A helical minibinder against a putative quinol monooxygenase

The site on this putative quinol monooxygenase from Yersinia vastinensis posed a problem of mixed chemistry. Hydrophobic side chains from helices and strands lay beside charged groups and the exposed backbone of a loop. A partner had to cover the nonpolar surface while compensating any polar groups that it deprived of water. All structures and binding effects described here were predicted by computation, and none was measured.

Target sequence: MNFLTSMAATTLFSLSLMSAANAEPLLRIFELGIQDNQQQAFNVAGQENLTASISTEPGVLAMYAVTVKGHPEQWRFVEIYADDAAYELHRQTPHFQHYIHSTADMLQDKKLTVLANRTLVNKGGLYFNILD

Starting binder sequence: ELTLKEKMKKYLDRNKEEFKKFLEKYGLDDSFDIDKLTEEQLYIVFLLFFYEDDMLEEKFKEMVKEIKQ

Computed backbone of the complex, before any changes:
């Protein structure tokens, strides 16, 4: 629910109601192609960003990074945020901005898939990482 | 040794045809000069273009209004 138009002076009242009333998670799937000679450097930068995100941002609920089998330059990221506000905060963090700075010249093709939630469940506690 | 701004510009230059289509989607053309943007402004453009981050659309539109003033 977007209360922005009612929002100048009185938004504080509506915003407190909105933040409580609409805690729908945001799941994003991002496809990303990396230049061939950048795989290890990108993996390190990605791991640093994902690790910092999950450990320091309570609004980041899950982050997974994988590659397509047989295509180590083709990455898939699955990211789950508590709500849109959590994602907004994520974009402002020093670790995300550092990740963008470190990786901006490694990037090639990209695709974000816009998704509608159906069922999102997990047990938590997953940590798996390969750096080679 | 490229700065963040230089890296973002390099990416946009490598992808200039797609970037032109992106600008056209927002009613902009080649007169939109990324060289005149601050690093923060270019960061918004880059995130919206590359990550298709629709939550930045309103921030981007407001930025464009401010630049044209």
């Amino acid at each position: 629910m977007n209360f922005l138009t009612s929002m100048a002076a009185t938004t504080l009242f509506s915003l407190s109601l909105m933040s409580a009333a609409n805690a729908e998670p945001l799941l994003r799937i991002f496809e990303l192609g990396i230049q061939d000679n950048q795989q290890q450097a990108f993996n390190v930068a990605g791991q640093e960003n994902l690790t910092a995100s999950i450990s320091t941002e309570p609004g980041v609920l899950a982050m997974y990074a994988v590659t397509v089998k047989g295509h180590p330059e083709q990455w898939r990221f699955v990211e789950i945020y508590a709500d849109d506000a959590a994602y907004e905060l994520h974009r402002q963090t020093p670790h995300f901005q550092h990740y963008i700075h470190s990786t901006a010249d490694m990037l090639q093709d990209k695709k974000l898939t816009v998704l509608a939630n159906r069922t999102l469940v997990n047990k938590g506690g997953l940590y798996f990482n390969i750096l080679d | 040794e490229l700065t963040l701004k230089e890296k973002m510009k390099k990416y946009l230059d490598r992808n200039k045809e797609e970037f032109k289509k992106f600008l056209e989607k927002y009613g902009l053309d080649d007169s939109f000069d990324i060289d005149k943007l601050t690093e923060e402004q270019l960061y918004i453009v880059f995130l919206l273009f590359f990550y298709e981050d629709d939550m930045l659309e309103e921030k981007f539109k407001e930025m464009v209004k401010e630049i044209k003033q």

In the starting model, the binder's first helix ran along target residues Ile100 to Leu107. Its third helix set aromatic rings against the target's Phe30, Leu32, Ile100 and Leu107. In the following loop, binder Glu52 and Asp53 formed salt bridges with target Lys110 and Arg91, respectively, and the fourth helix rested on target Asp84, Tyr87 and Arg91. Each binder mutant was compared with the incumbent, the best design up to that point.

The mutant L2I+Y43N left predicted binding about the same and was set aside. Binder Tyr43, in the third helix, had lain against target Gln97 and Ile100 and hydrogen-bonded to the Arg91 backbone. Asn43 bonded instead to target Gln97 and His101. Binder position 2 gave up a marginal contact with His101, and the first helix lost its hydrogen bonds to that residue. The new polar contacts may have roughly offset the losses.

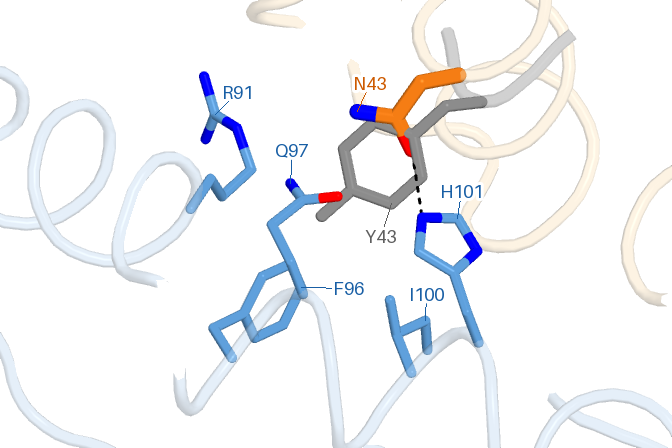
Y43N beside target Arg91, Gln97, Ile100 and His101, with the old side chain in gray, the new one in orange and target residues in blue. The close-ups each come from a single predicted structure, whose polar contacts are dashed; the description keeps to bonds found in a majority of the models.

F46I also made little difference to the prediction and was not kept. The binder's Phe46, in the third helix, had rested on target Ile100, which the shorter isoleucine only grazed. Neighboring Tyr43 gained packing against target Arg91 and Phe96, perhaps in compensation.

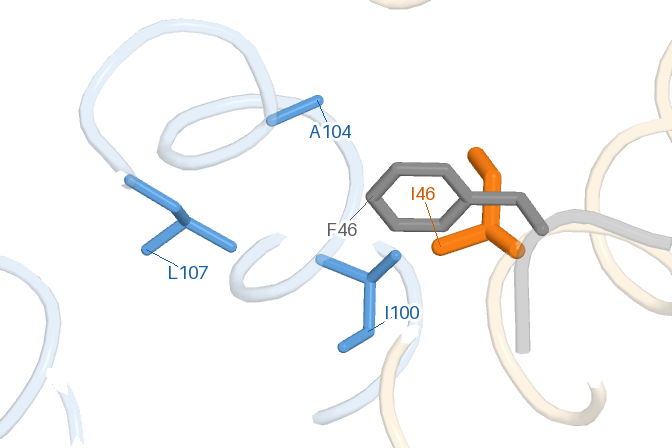
F46I with target Ile100, Ala104 and Leu107.

R14K+L56K was predicted to impair binding. Binder Arg14 had reached from the first helix to the backbone of target Leu107, while Leu56 in the fourth helix lay against target Arg91. The mutant could not be placed reliably, so its contacts were unknown. Losing the guanidinium donor and bringing a positive charge near Arg91 were both plausible costs.

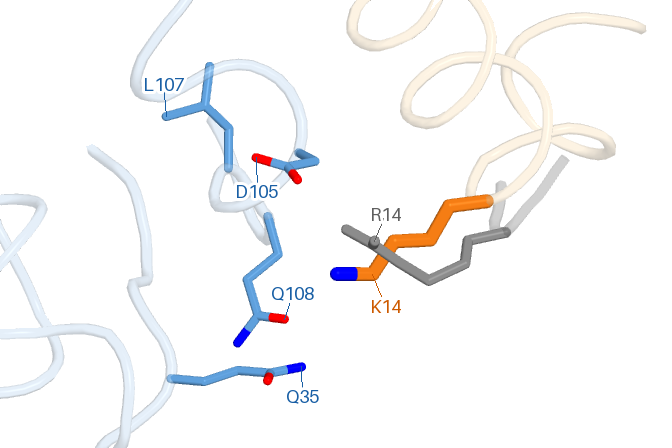
R14K with target Gln35, Asp105, Leu107 and Gln108.

With Y43M+E52I, the modelled interaction got weaker. The changes removed the hydrogen-bonding ring of binder Tyr43 and the carboxylate of binder Glu52, which had paired with target Lys110 beside Leu112. No dependable bound structure emerged. Since position 43 had already accepted asparagine, the lost salt bridge was a reasonable suspect, though it was not tested alone.

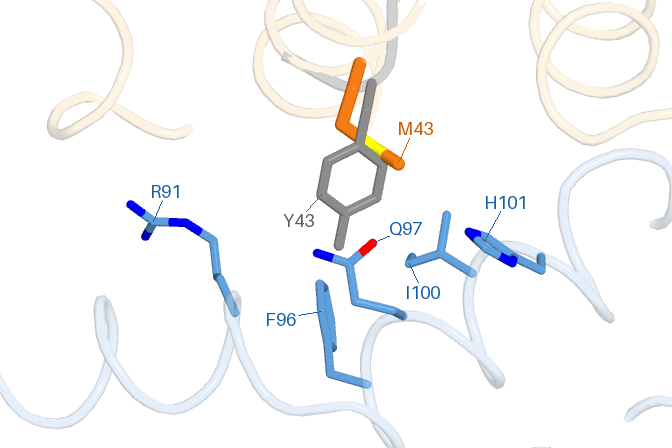
Y43M with target Arg91, Gln97 and Ile100.

F49H+F50M came out ahead in the prediction and became the incumbent. Binder position 49, near the end of the third helix, bonded to target Lys110 through its backbone both before and after. Met50 retained the phenylalanine's contacts with target Leu32, Leu107 and Lys110 and also reached Phe30. Binder Phe46 gained target Ala104, although Leu4 and Tyr43 lost hydrogen bonds. A flexible thioether may have fitted this nonpolar patch better than a rigid ring, but the contributions of the two changes could not be separated.

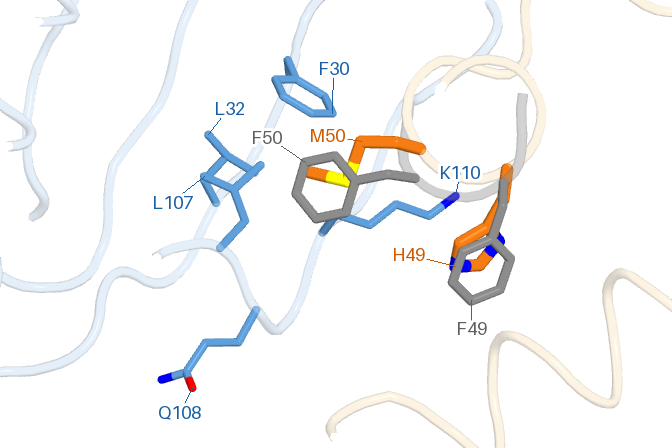
F49H and F50M with target Phe30, Leu32, Leu107 and Lys110.

H49W drew level with the new incumbent in the prediction, and histidine stayed. The hydrogen bond to target Lys110 survived, as would be expected of a bond made by the binder's main chain. Salt bridges appeared elsewhere while other contacts lapsed, and the side chain at position 49 seemed to matter little.

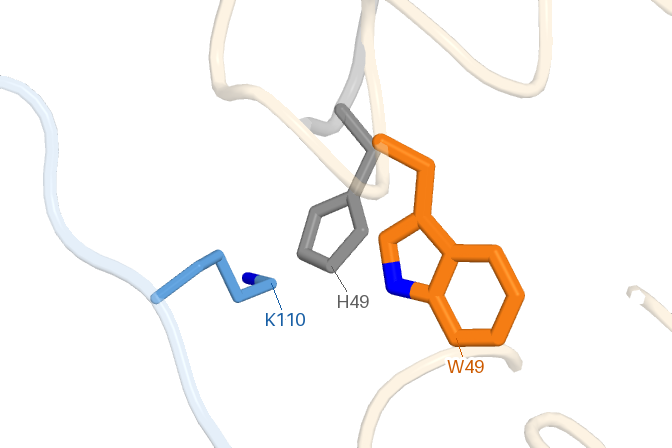
H49W with target Lys110.

Y43V+E52M came out behind in the prediction. In the incumbent, binder Tyr43 covered target Ile100 and binder Glu52 paired with target Lys110, but the mutant's placement was too uncertain to read. Another nonpolar replacement of Glu52 had thus accompanied a setback. This was consistent with a useful charge pair, although Tyr43 had again been removed with it.

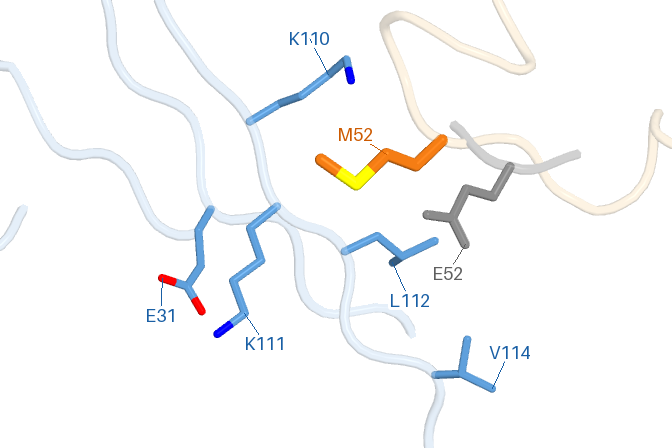
E52M with target Lys110, Lys111 and Leu112.

L4F made the modelled interaction much stronger and was carried forward. Binder Leu4, early in the first helix, had touched target His101, whereas Phe4 spanned both His101 and Ala104. Binder Lys7 moved its hydrogen bond from the backbone of target His101 to that of Ser102, and binder Arg14 came against target Gln35. The broad ring probably covered this stretch of target helix more fully and helped seat the residues that followed it.

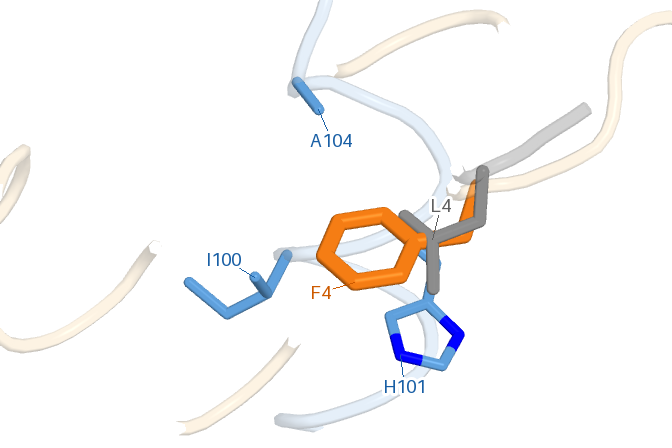
L4F with target Ile100, His101 and Ala104.

Y11N+E57D was predicted to improve binding, and both changes entered the incumbent. In the binder's first helix, Tyr11 had leaned on target Leu107, while Asn11 hydrogen-bonded to the target backbone at Ala104 and Leu107. A short amide is well suited to exposed peptide groups. Binder position 57, in the fourth helix, had no lasting target contact as either acid, so Asn11 was the likelier source of the gain, though this remained an inference.

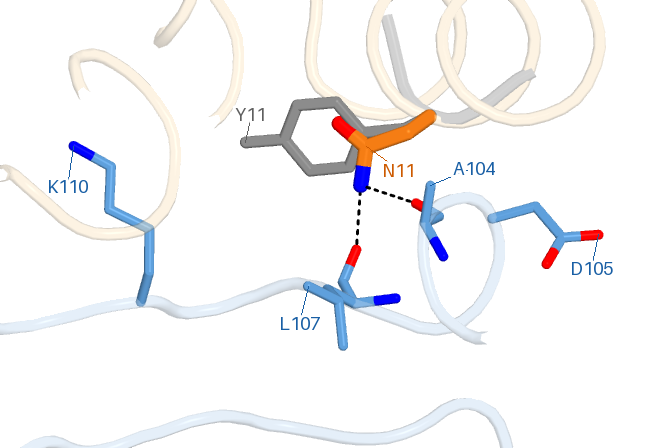
Y11N with target Ala104, Asp105 and Leu107.

F4M+R14H fell far behind in the prediction. It removed the binder's ring from target His101 and Ala104, along with the arginine that bonded to target Gln35 and the backbone of Asp105 and Leu107. The model offered no trustworthy arrangement for the mutant. Histidine probably lacked the reach of arginine, and methionine the flat face of phenylalanine, but either loss could have dominated.

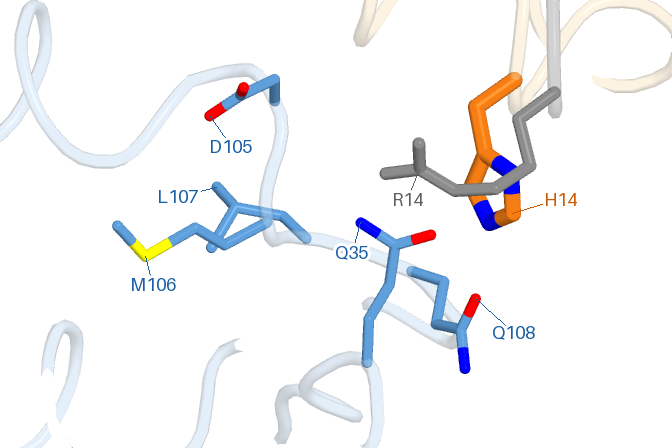
R14H, superimposed on the incumbent's pose, with target Gln35, Asp105 and Leu107.

For K7I+Y51F, the modelled interaction became much weaker. Binder Lys7 had bonded to the backbone of target Ser102 and lain along Ala104 and Asp105. Ile7 kept the packing and added His101, but had no side-chain donor or charge. In the third helix, Phe51 preserved the tyrosine's main-chain bond to target Arg28 and its packing against target Phe30, Leu32, Ile100 and Leu107. The contacts therefore pointed toward position 7, without excluding a role for the missing hydroxyl.

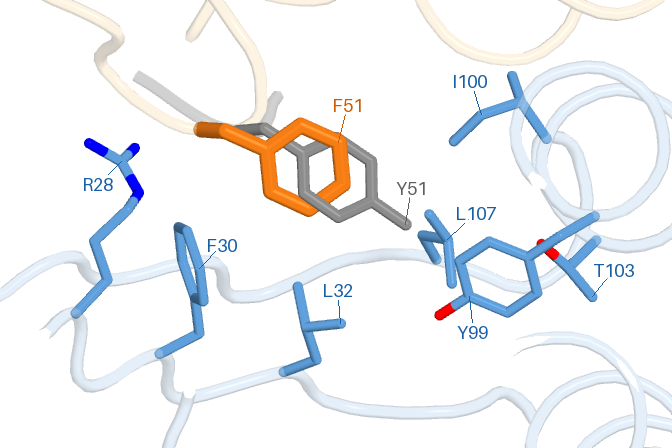
Y51F with target Arg28, Phe30, Leu32, Ile100 and Leu107.

K7H+N11F was predicted to impair binding severely. Binder His7 still touched target Asp105, and Phe11 touched target Leu107, but the hydrogen bonds from these positions to the backbone of Ser102, Ala104 and Leu107 were gone. Binder Arg14 also lost its bond to target Gln35. Packing alone appeared to be a poor substitute for polar contacts along this part of the target.

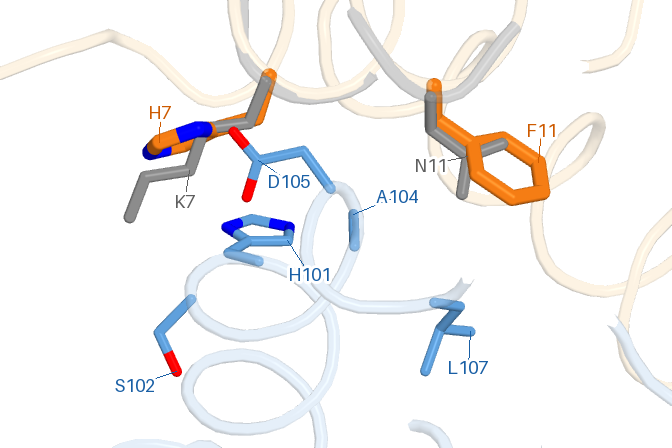
K7H and N11F with target Ser102, Ala104, Asp105 and Leu107.

The reversion F4L weakened the modelled interaction. Binder Leu4 contacted target Ile100 and His101 but no longer Ala104, and binder Lys7 switched its hydrogen bond from target Ser102 back to His101. This mirrored the forward change and supported the idea that the ring both covered Ala104 and positioned the lysine.

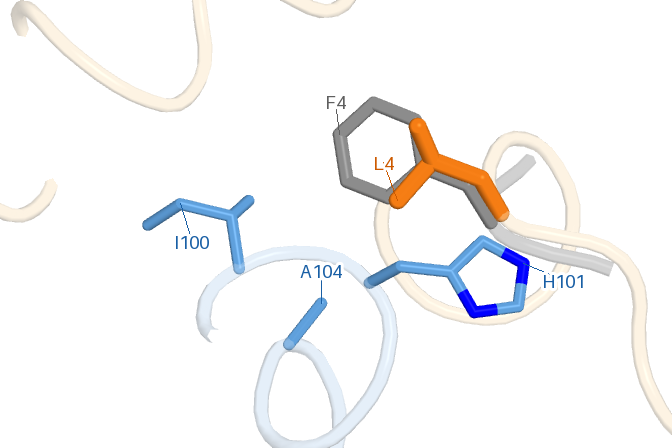
F4L with target Ile100, His101 and Ala104.

L2F+E39I came out far behind in the prediction. Binder Leu2, near the amino terminus, had only brushed target Asp105, and binder Glu39, in the third helix, was similarly marginal to target His101. The mutant had no reliable bound position, and such faint original contacts did not explain so large an effect.

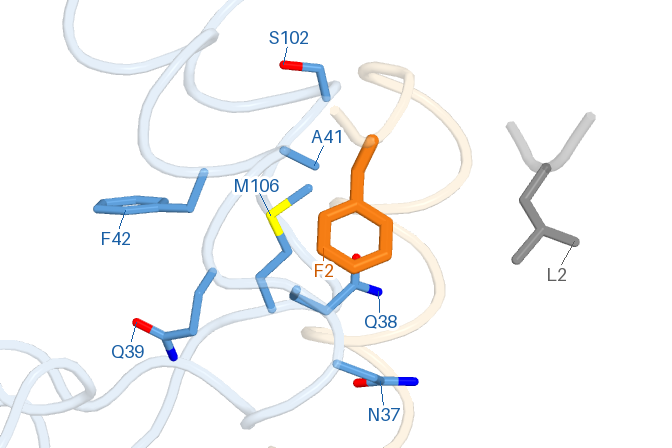
L2F, superimposed on the incumbent's pose, with target Gln38, Phe42, Ser102 and Met106.

Predicted binding declined with E39K+L47I. Binder position 39 remained at the fringe of target His101 despite its reversed charge. Binder Leu47, in the third helix, had fitted against target Arg91, Phe96 and Ile100, and isoleucine lost the Arg91 contact. Branching closer to the backbone may have shortened its reach, although an electrostatic cost from Lys39 was also possible.

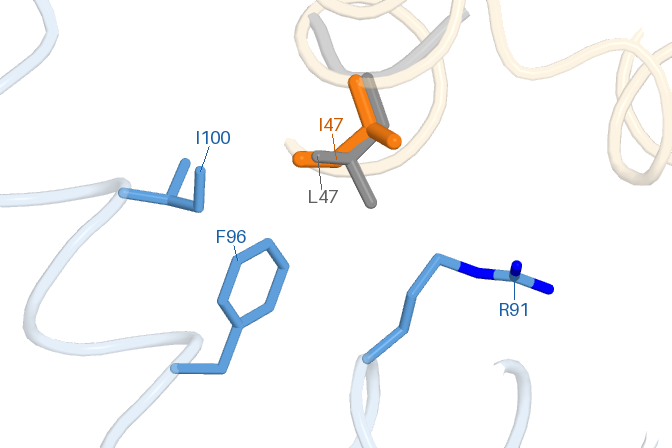
L47I with target Arg91, Phe96 and Ile100.

K7E+R14K left the modelled interaction much weaker. Binder Glu7 lost the bond to target Ser102 and scarcely met Ala104 or Asp105, perhaps because the aspartate repelled it. Binder Lys14 kept a bond to the Asp105 backbone and formed a salt bridge with its side chain, but gave up target Gln35 and Leu107. The new charge pair evidently did not make up for the combined losses.

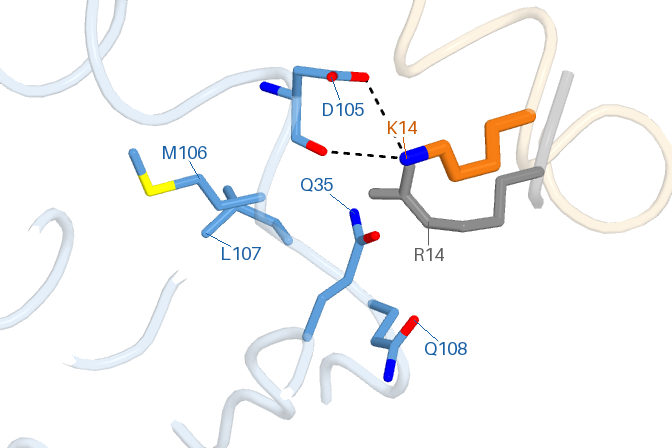
R14K with target Gln35, Asp105 and Leu107.

The best design overall was L4F+Y11N+F49H+F50M+E57D. It came out far ahead of the starting binder in the prediction, and its interface was modelled with confidence.

Final binder sequence: ELTFKEKMKKNLDRNKEEFKKFLEKYGLDDSFDIDKLTEEQLYIVFLLHMYEDDMLDEKFKEMVKEIKQ

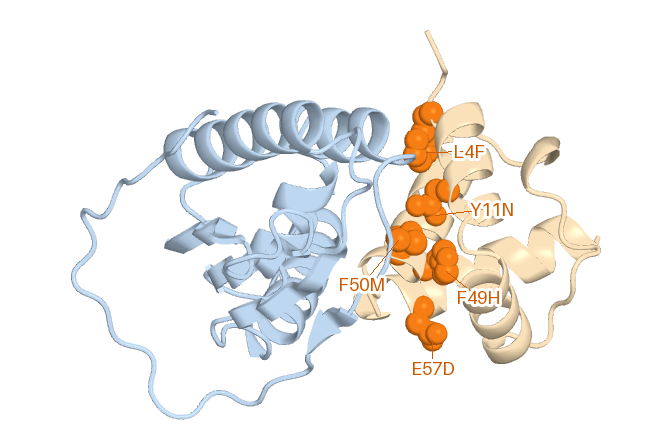
The whole final complex, with the target in pale blue, the binder in pale orange and the side chains that differ from the start as orange spheres.

Against this target, the predictions favored a first helix with an aromatic anchor followed by a row of hydrogen-bond donors. Binder Phe4 over target His101 and Ala104 had the firmest support, having been tested alone in both directions. Binder Lys7, Asn11 and Arg14 addressed the target backbone from Ser102 to Leu107, with long cationic side chains flanking a short amide, though the evidence for each came from paired changes.

The favored third helix was largely nonpolar where it met the target. Binder Tyr43, Phe46, Leu47 and Tyr51 gathered around target Ile100. In the final model Tyr51 also covered target Phe30 and Leu32, while Met50 lay on target Leu107 and Lys110. Beyond them, the binder's acidic Glu52 and Asp53 matched target Lys110 and Arg91. Binder positions 43, 46 and 49 each tolerated a substitution. The predictions argued against giving up the ring at position 4 and against combinations that replaced the donors at 7, 11 and 14 or the acid at 52, even when the replacement still packed against the target or, as with lysine for arginine, kept the same charge.